Fitting a nanobody to an acidic patch on an MmcQ/YjbR protein

A surface that mixes carboxylates with greasy side chains poses a chemical problem: a binder has to cover the hydrophobic parts without stranding charged groups away from water. Our target, an MmcQ/YjbR family DNA-binding protein from the Terrabacteria group, offers such a surface across its helices and loops. The structures and the effects of every mutation here are computed, not measured.

Target sequence: MSPSDRPSSPAVWARLRAICEALPGTTHKISHGELAWSVGEGRKARQFATTWDHHHDDRNGVLFAAPPGAQEQLVAGTPDHYFRPPYYGVRGWVGMYLDVADVDWDVVELHLGDAHQHTRG

Starting nanobody: EVQLQASGGGFVQPGGSLRLSCAASGANFRFYVNGWFRQAPGKEREFVSAISGLIEDRHYYADSVKGRFTISRDNSKNTVYLQMNSLRAEDTATYYCAWKGLGGPKSDYQYWGQGTQVTVSS

Predicted structure:
């Protein structure tokens, strides 16, 4: 798989925005150079997803809130595609790489919908 | 090692029904997209249906089978089912179950079962 077969970062971010901003009650902000999505507004806002686009040529992906146990199973079962993010990882959040060819956007929608629902309560 | 066993094929008249099963061992189906594909003689293998979800199941169908086929799965048996109703001659094919890791590329199904033959004929 050559680098030219990978989705571009702007297209990935546009797709993520479309998915997250369609979920009820979602707000967004820029936080430390990353786009972050929350359920609710103001002081009561609870974050459920954020972009993973580091300045040091790190991988590109999305971080999302997950129910207990999901992080360990996804990372252990498919480490090429999921990772435990720093800081967020202590809260059970999961990272999913999106800098690969042929991203399964149905699965991305599944994760973001579940994260939104899990965070909303 | 993930192993998949498809079964339930047979001969049926147009308008009839069959239920296919895909029994799995070596991994929990919850962490995979569980798919069904089919291949008629002389044709390319095509997507039929898939199910995925860590919490609630999400169901996907090819346009040609929507409303006629229902995919489901049973946690207690680690088994995926494809209920095929209102069968037509064009549904005649060898049916394969296949699993793809949730985070993997959309078309990169890594584990494949042996096929089961479905023949719809008067």
């Amino acid at each position: 798989m050559s680098p030219s077969d990978r989705p571009s970062s702007p297209a990935v971010w546009a797709r993520l925005r479309a998915i997250c901003e369609a979920l009820p009650g979602t707000t967004h902000k820029i936080s430390h150079g990353e786009l972050a999505w929350s359920v609710g507004e103001g002081r009561k806002a609870r974050q459920f997803a954020t972009t993973w686009d580091h300045h040091h040529d790190d991988r590109n992906g999305v971080l999302f809130a997950a129910p207990p146990g999901a992080q360990e199973q996804l990372v252990a079962g498919t480490p090429d595609h999921y990772f435990r993010p720093p800081y967020y990882g202590v809260r059970g959040w999961v990272g999913m790489y999106l800098d690969v060819a042929d991203v399964d956007w149905d699965v991305v929608e599944l994760h973001l919908g579940d994260a939104h629902q899990h965070t909303r309560g | 090692e993930v192993q998949l066993q498809a079964s339930g094929g047979g001969f049926v008249q147009p308008g009839g029904s069959l239920r296919l099963s895909c029994a799995a061992s070596g991994a929990n189906f919850r962490f995979y997209v569980n798919g069904w594909f089919r291949q008629a003689p002389g044709k390319e293998r095509e997507f039929v249906s898939a199910i995925s979800g860590l919490i609630e199941d999400r169901h996907y169908y090819a346009d040609s089978v929507k409303g006629r086929f229902t995919i489901s799965r049973d946690n207690s048996k680690n088994t995926v089912y494809l209920q095929m109703n209102s069968l037509r001659a064009e549904d005649t094919a060898t049916y394969y179950c296949a699993w793809k890791g949730l985070g993997g590329p959309k078309s990169d199904y890594q584990y494949w079962g042996q096929g089961t033959q479905v023949t719809v004929s008067s």

Numbering runs sequentially along each chain, without an antibody scheme. Mutations are always in the binder, and the starting nanobody is our first lead.

Does P105S + K106R improve or spoil binding? It is predicted to spoil it badly. In CDR3, Ser105 hydrogen bonds to target Asp102, where proline made a packing contact. Arg106 keeps lysine's salt bridges to target Asp104 and Asp106 but loses its backbone bonding to Asp102, so preserving charge appears insufficient.

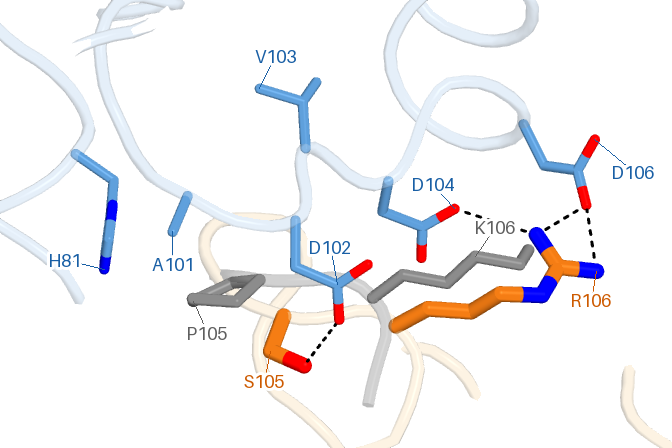
K106R and P105S near target Asp102, Asp104 and Asp106, with old side chains gray, new ones orange and target residues blue. Each close-up shows one of several predicted models, with close polar atoms joined by dashes; the text counts only contacts that most of the models share.

What does V33I + L102E + S107R do to affinity? Predicted affinity falls sharply, and the binder cannot be placed reliably. Its Leu102 lay against target Tyr82 and Val107, plausibly a poor home for a carboxylate, though the other mutations may share the blame.

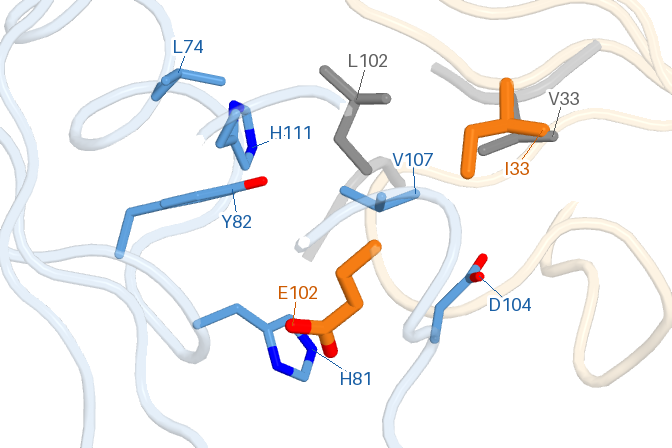
L102E and V33I laid onto the earlier pose, near target Tyr82, Asp104 and Val107.

Does I55V + E56L outperform the current lead? Yes, it is predicted to bind better and becomes the lead. In CDR2, Val55 keeps isoleucine's contacts with target Pro67 and Asp114 and adds Gln117. The backbones of Val55 and Leu56 now hydrogen bond to Asp114. Removing a glutamate near that aspartate may ease repulsion, although neither mutation is tested alone.

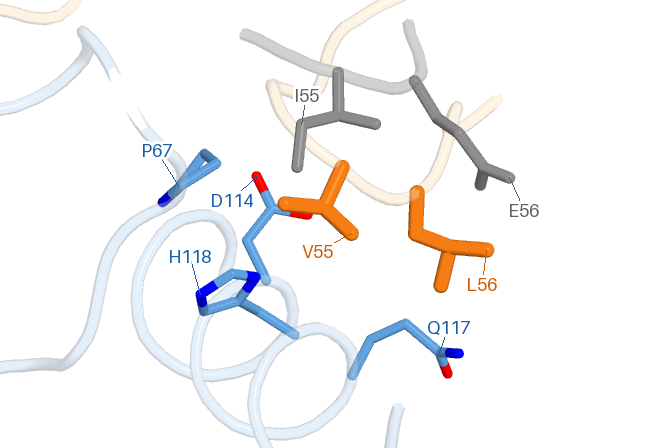
I55V and E56L beside target Pro67, Asp114 and Gln117.

Where does L56E + K106R + S107G stand against the current lead? Far behind in the prediction, with no dependable binding geometry. It returns an acid to the neighborhood of target Asp114 and replaces the lysine lying along target Asp102 and Asp104. Either could be costly.

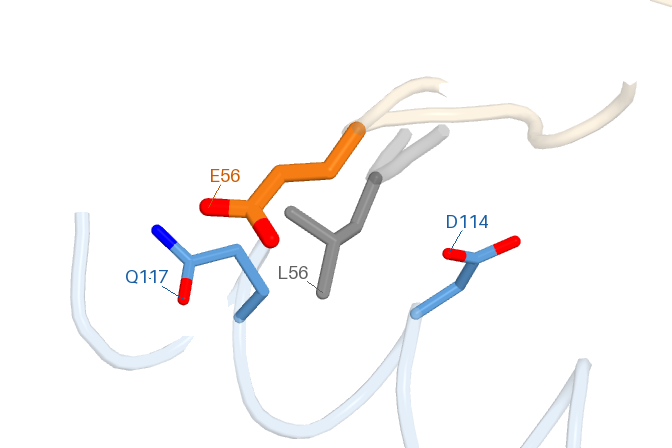
L56E near target Asp114 and Gln117.

Would L54Y + L56I + L102P change binding? Yes, modelled binding is much weaker, and the arrangement is uncertain. All three leucines made backbone hydrogen bonds, Leu54 and Leu56 to target Asp114 and Leu102 to target Tyr82. Proline lacks an amide hydrogen and restricts loop shape, making it one suspect.

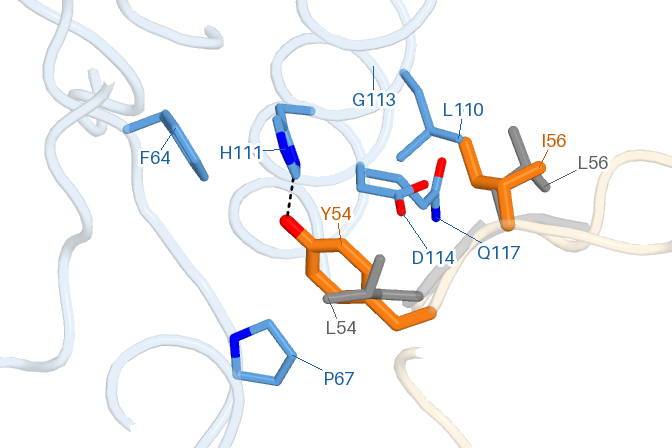
L54Y and L56I near target Pro67, Asp114 and Gln117.

Does L102R help or hurt? It is predicted to hurt severely, leaving no trustworthy model of the complex. A positive charge might seem attractive on an acidic target, but this leucine touches target Val107, and that local hydrophobic setting probably matters more.

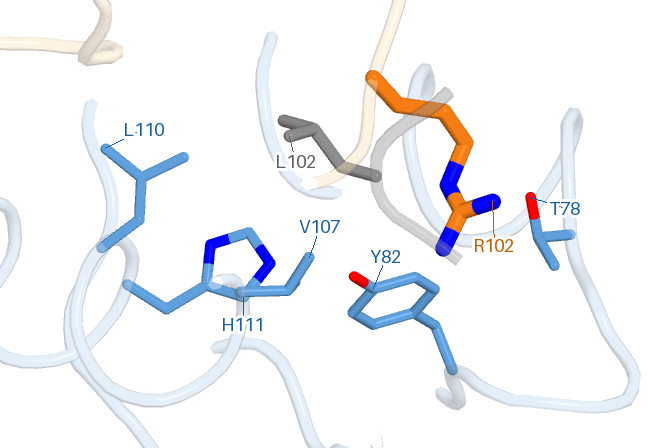
L102R near target Tyr82, Val107 and Leu110.

How does P105S alone affect affinity? Predicted affinity rises, giving a new lead. Serine trades proline's contact with target His81 for a hydrogen bond to the backbone of target Ala101, while binder Gly104 gains a backbone bond to His81. This casts suspicion on K106R in the earlier pairing, although CDR2 has changed since.

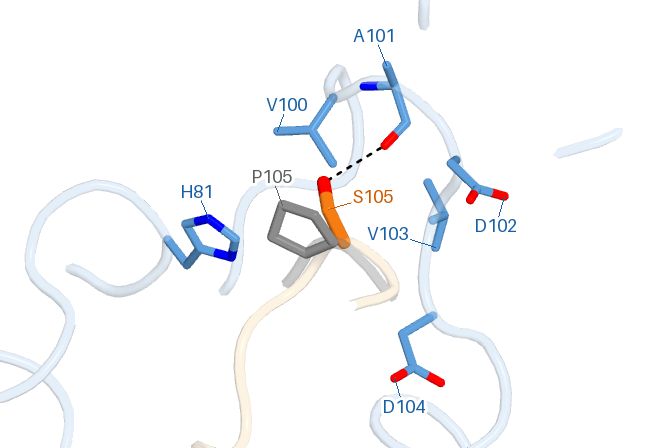
P105S near target His81, Ala101 and Asp102.

Does G53K + L54I + G104N beat the current lead? No, it is predicted to do far worse. Asn104 adds contacts with target His81, Met96, Tyr97 and Val100. In CDR2, however, Lys53 finds no lasting partner, Ile54 only grazes leucine's former partners, target Pro67 and Asp114, and Leu56 loses its bond to Asp114. Those losses may outweigh the gains.

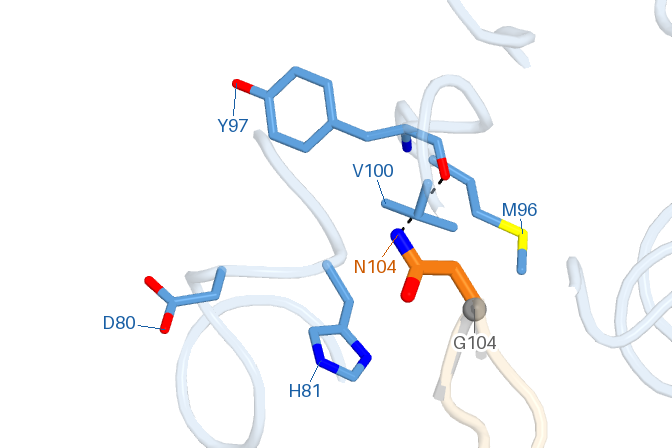
G104N among target His81, Met96, Tyr97 and Val100.

Where does L102W rank? Well behind the current lead in predicted binding. Tryptophan reaches target Leu74, Thr78, Leu110 and His111 but gives up leucine's contacts with Tyr82 and Val107. Binder Lys106 also loses its hold on target Asp102, suggesting that the large ring displaces the loop.

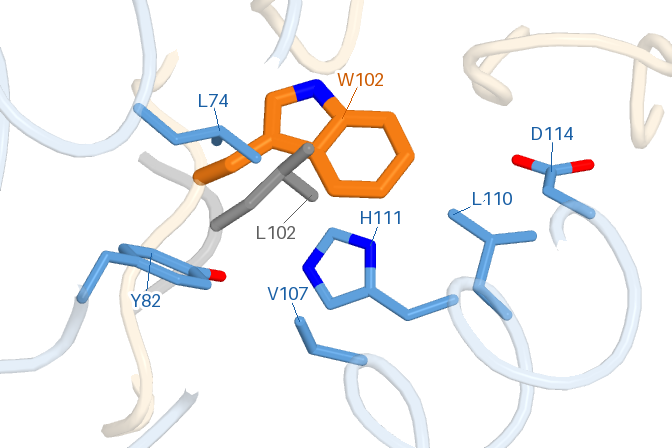
L102W among target Leu74, Tyr82, Val107, Leu110 and His111.

Would G103M + G104L + S105P bind any differently? Essentially no, by prediction, so the lead stays. Met103 settles among target His81, Tyr82, Met96 and Val107, which glycine only brushed. But Leu104 loses glycine's backbone bonds to target His81 and Asp104, and Pro105 loses the bond to Ala101. New packing seems to offset lost hydrogen bonds.

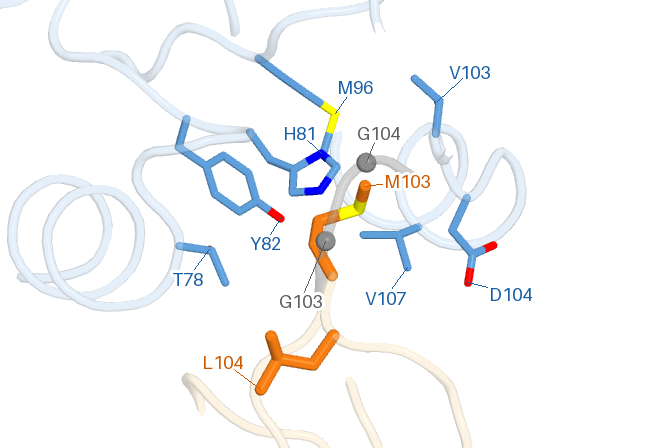
G103M and G104L near target His81, Tyr82, Met96 and Val107.

Does V55F strengthen or weaken binding? It is predicted to weaken it greatly. The ring adds contacts with target Ala65, Ala66, Ala115 and His118, while valine's contact with Gln117 disappears. Binder Arg58 also loses its salt bridge to target Asp114 and its bond to the Leu110 backbone, so the extra bulk may shift CDR2.

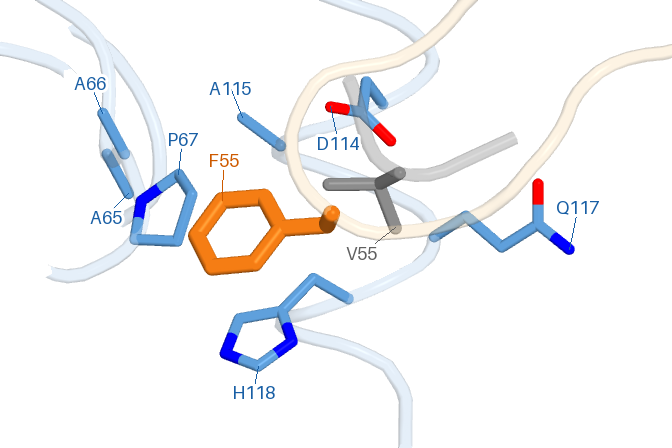
V55F among target Ala65, Pro67, Asp114 and His118.

What is the effect of L102I + G103T + G104K? Computed affinity decreases. Ile102 touches target Leu110 instead of Tyr82 and Val107, and Thr103 picks up target Thr78 and Tyr82. Lys104 forfeits glycine's backbone bonds, and Lys106 lets go of target Asp102, again suggesting a loop out of register.

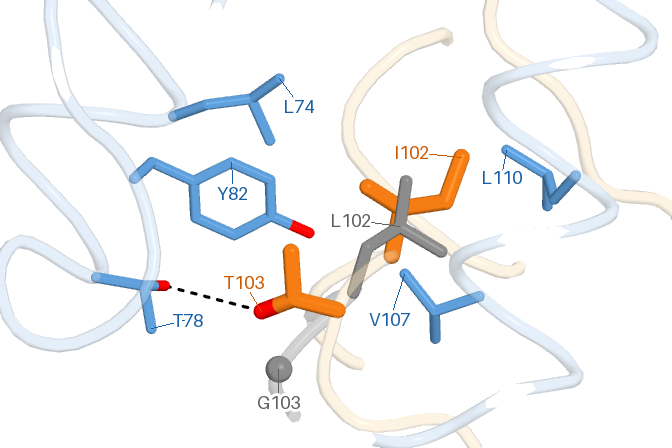
G103T and L102I near target Thr78, Tyr82 and Leu110, with the old binder laid onto the new pose.

Is F31V + G53L + L102I better than the current lead? No, the prediction is much poorer and settles on no clear placement. The design shrinks the CDR1 ring that rested on target Ala70 and Gln73, enlarges a glycine near target Leu110, and reshapes Leu102. Their effects cannot be separated.

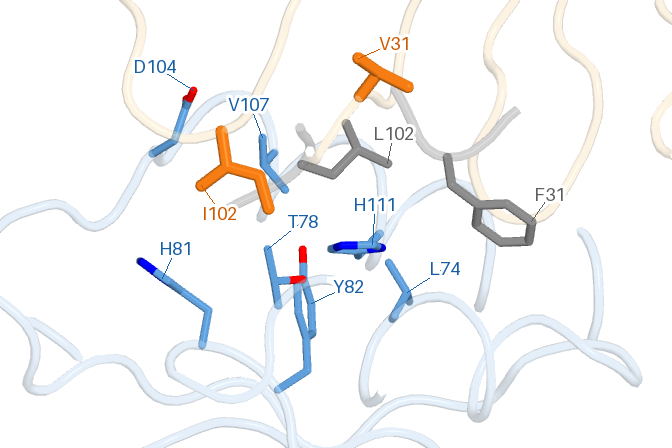
L102I and F31V near target Leu74, Tyr82 and Val107.

How does L54N + K106Y compare? It falls far behind in predicted binding, with no credible docking. Asparagine puts a polar group where leucine met target Pro67, and tyrosine removes a positive charge beside target Asp102 and Asp104. Both are plausible liabilities.

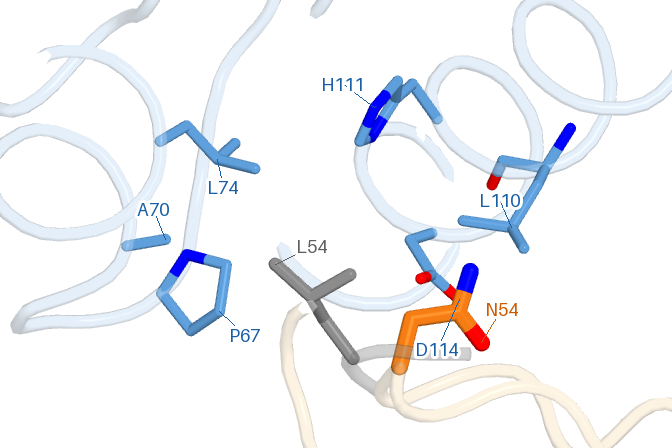
L54N laid onto the earlier pose, near target Pro67, Ala70 and Asp114.

Would L54E + V55A + R58K alter binding? Yes, it is expected to be weaker, and the binder shifts position. Glu54 loses leucine's contacts, Ala55 touches only target Gly113, and Lys58 pairs with target Glu109 where arginine paired with Asp114. With Leu56 also detached, CDR2 has let go of Asp114, perhaps repelled through the new acid.

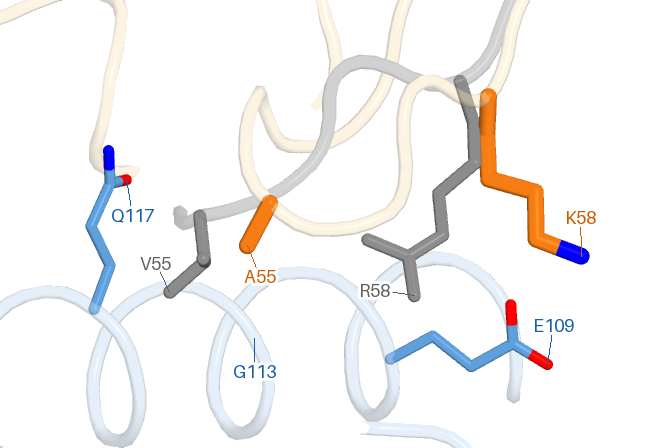
V55A and R58K near target Glu109, Gly113 and Gln117, with the old binder laid onto the new pose.

Does V33F + G103A + G104I improve or spoil binding? It is predicted to improve it and takes the lead. Phe33 reaches target Asp106, Val107 and Leu110, where valine had no lasting contact, while Ala103 touches the target only lightly. Ile104 nestles against target His81, Tyr82, Met96 and Val100 and keeps glycine's backbone bonds. Binder Lys100 and Lys106 gain salt bridges, though Arg58 loses its own. Adding packing while preserving the CDR3 backbone bonds is a likely explanation, but no single mutation can be credited.

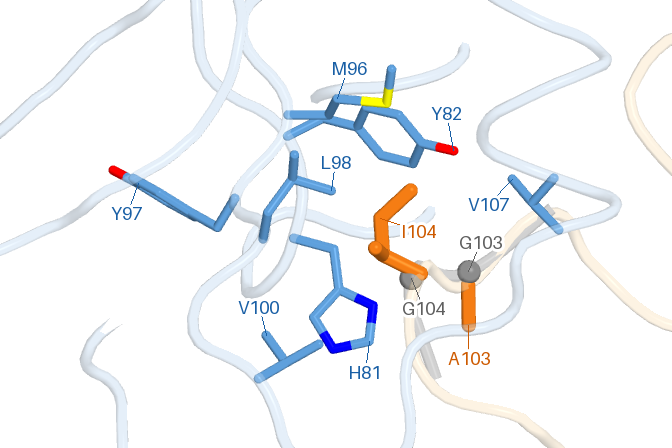
G104I and G103A near target His81, Tyr82, Met96 and Val100.

What does S52T + V55Y + K106T do to affinity? Predicted affinity drops. Thr52 gains contact with target Leu110 as Phe33 loses it, and Tyr55 trades target Pro67 for His118. Thr106 hydrogen bonds to target Asp102 but cannot keep lysine's salt bridge. Binder Arg58 regains its bridge to target Asp114, apparently without making up the difference.

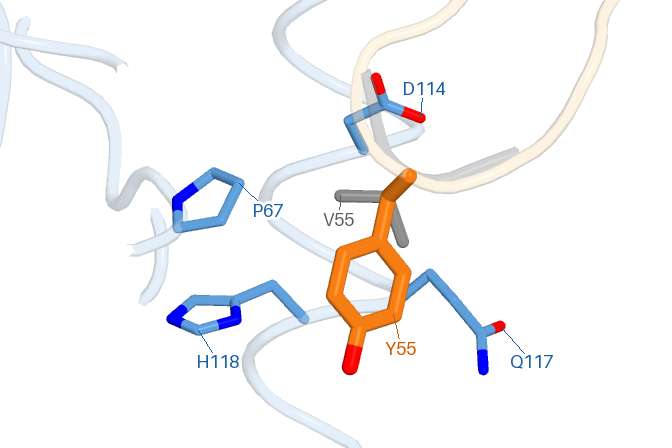
V55Y near target Pro67, Asp114, Gln117 and His118.

The best design overall carries V33F + I55V + E56L + G103A + G104I + P105S. It is predicted to bind far better than the start, with a confidently modelled interface.

Final nanobody: EVQLQASGGGFVQPGGSLRLSCAASGANFRFYFNGWFRQAPGKEREFVSAISGLVLDRHYYADSVKGRFTISRDNSKNTVYLQMNSLRAEDTATYYCAWKGLAISKSDYQYWGQGTQVTVSS

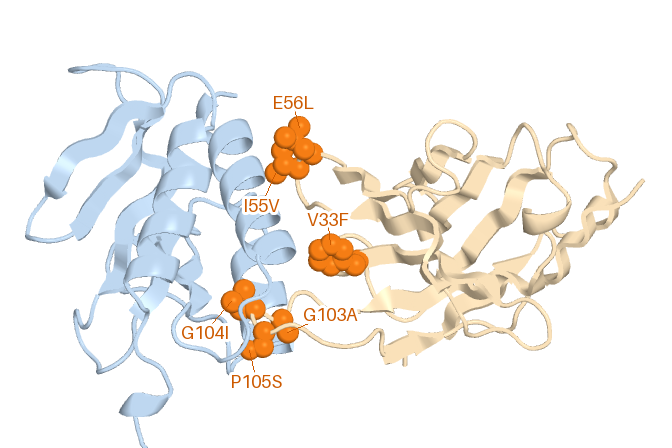
The final complex, with the target pale blue, the binder pale orange and side chains that differ from the start as orange spheres.

The predictions favor hydrophobic side chains of the right size, held in place by backbone hydrogen bonds. In CDR1, Phe31 covers target Ala70, Gln73 and Leu74, and Phe33 covers Val107 and Leu110. In CDR2, aliphatic Leu54, Val55 and Leu56 lie along target Pro67 and Gln117 while their backbones engage Asp114.

In CDR3, the predictions favor leucine at 102, small polar serine at 105 and, within the combination tested, alanine at 103 and isoleucine at 104 with its backbone bonded to target His81 and Asp104. Binder Lys100 and Lys106 meet target Asp104 and Asp102, respectively.

The clearest things to avoid are arginine or tryptophan at binder position 102 and phenylalanine at 55. Acids in CDR2 near target Asp114 and replacements for binder Leu54 or Lys106 also look unfavorable, though only tested in combination. Extra contacts tend not to pay off in these models when they cost the loops their existing hydrogen bonds.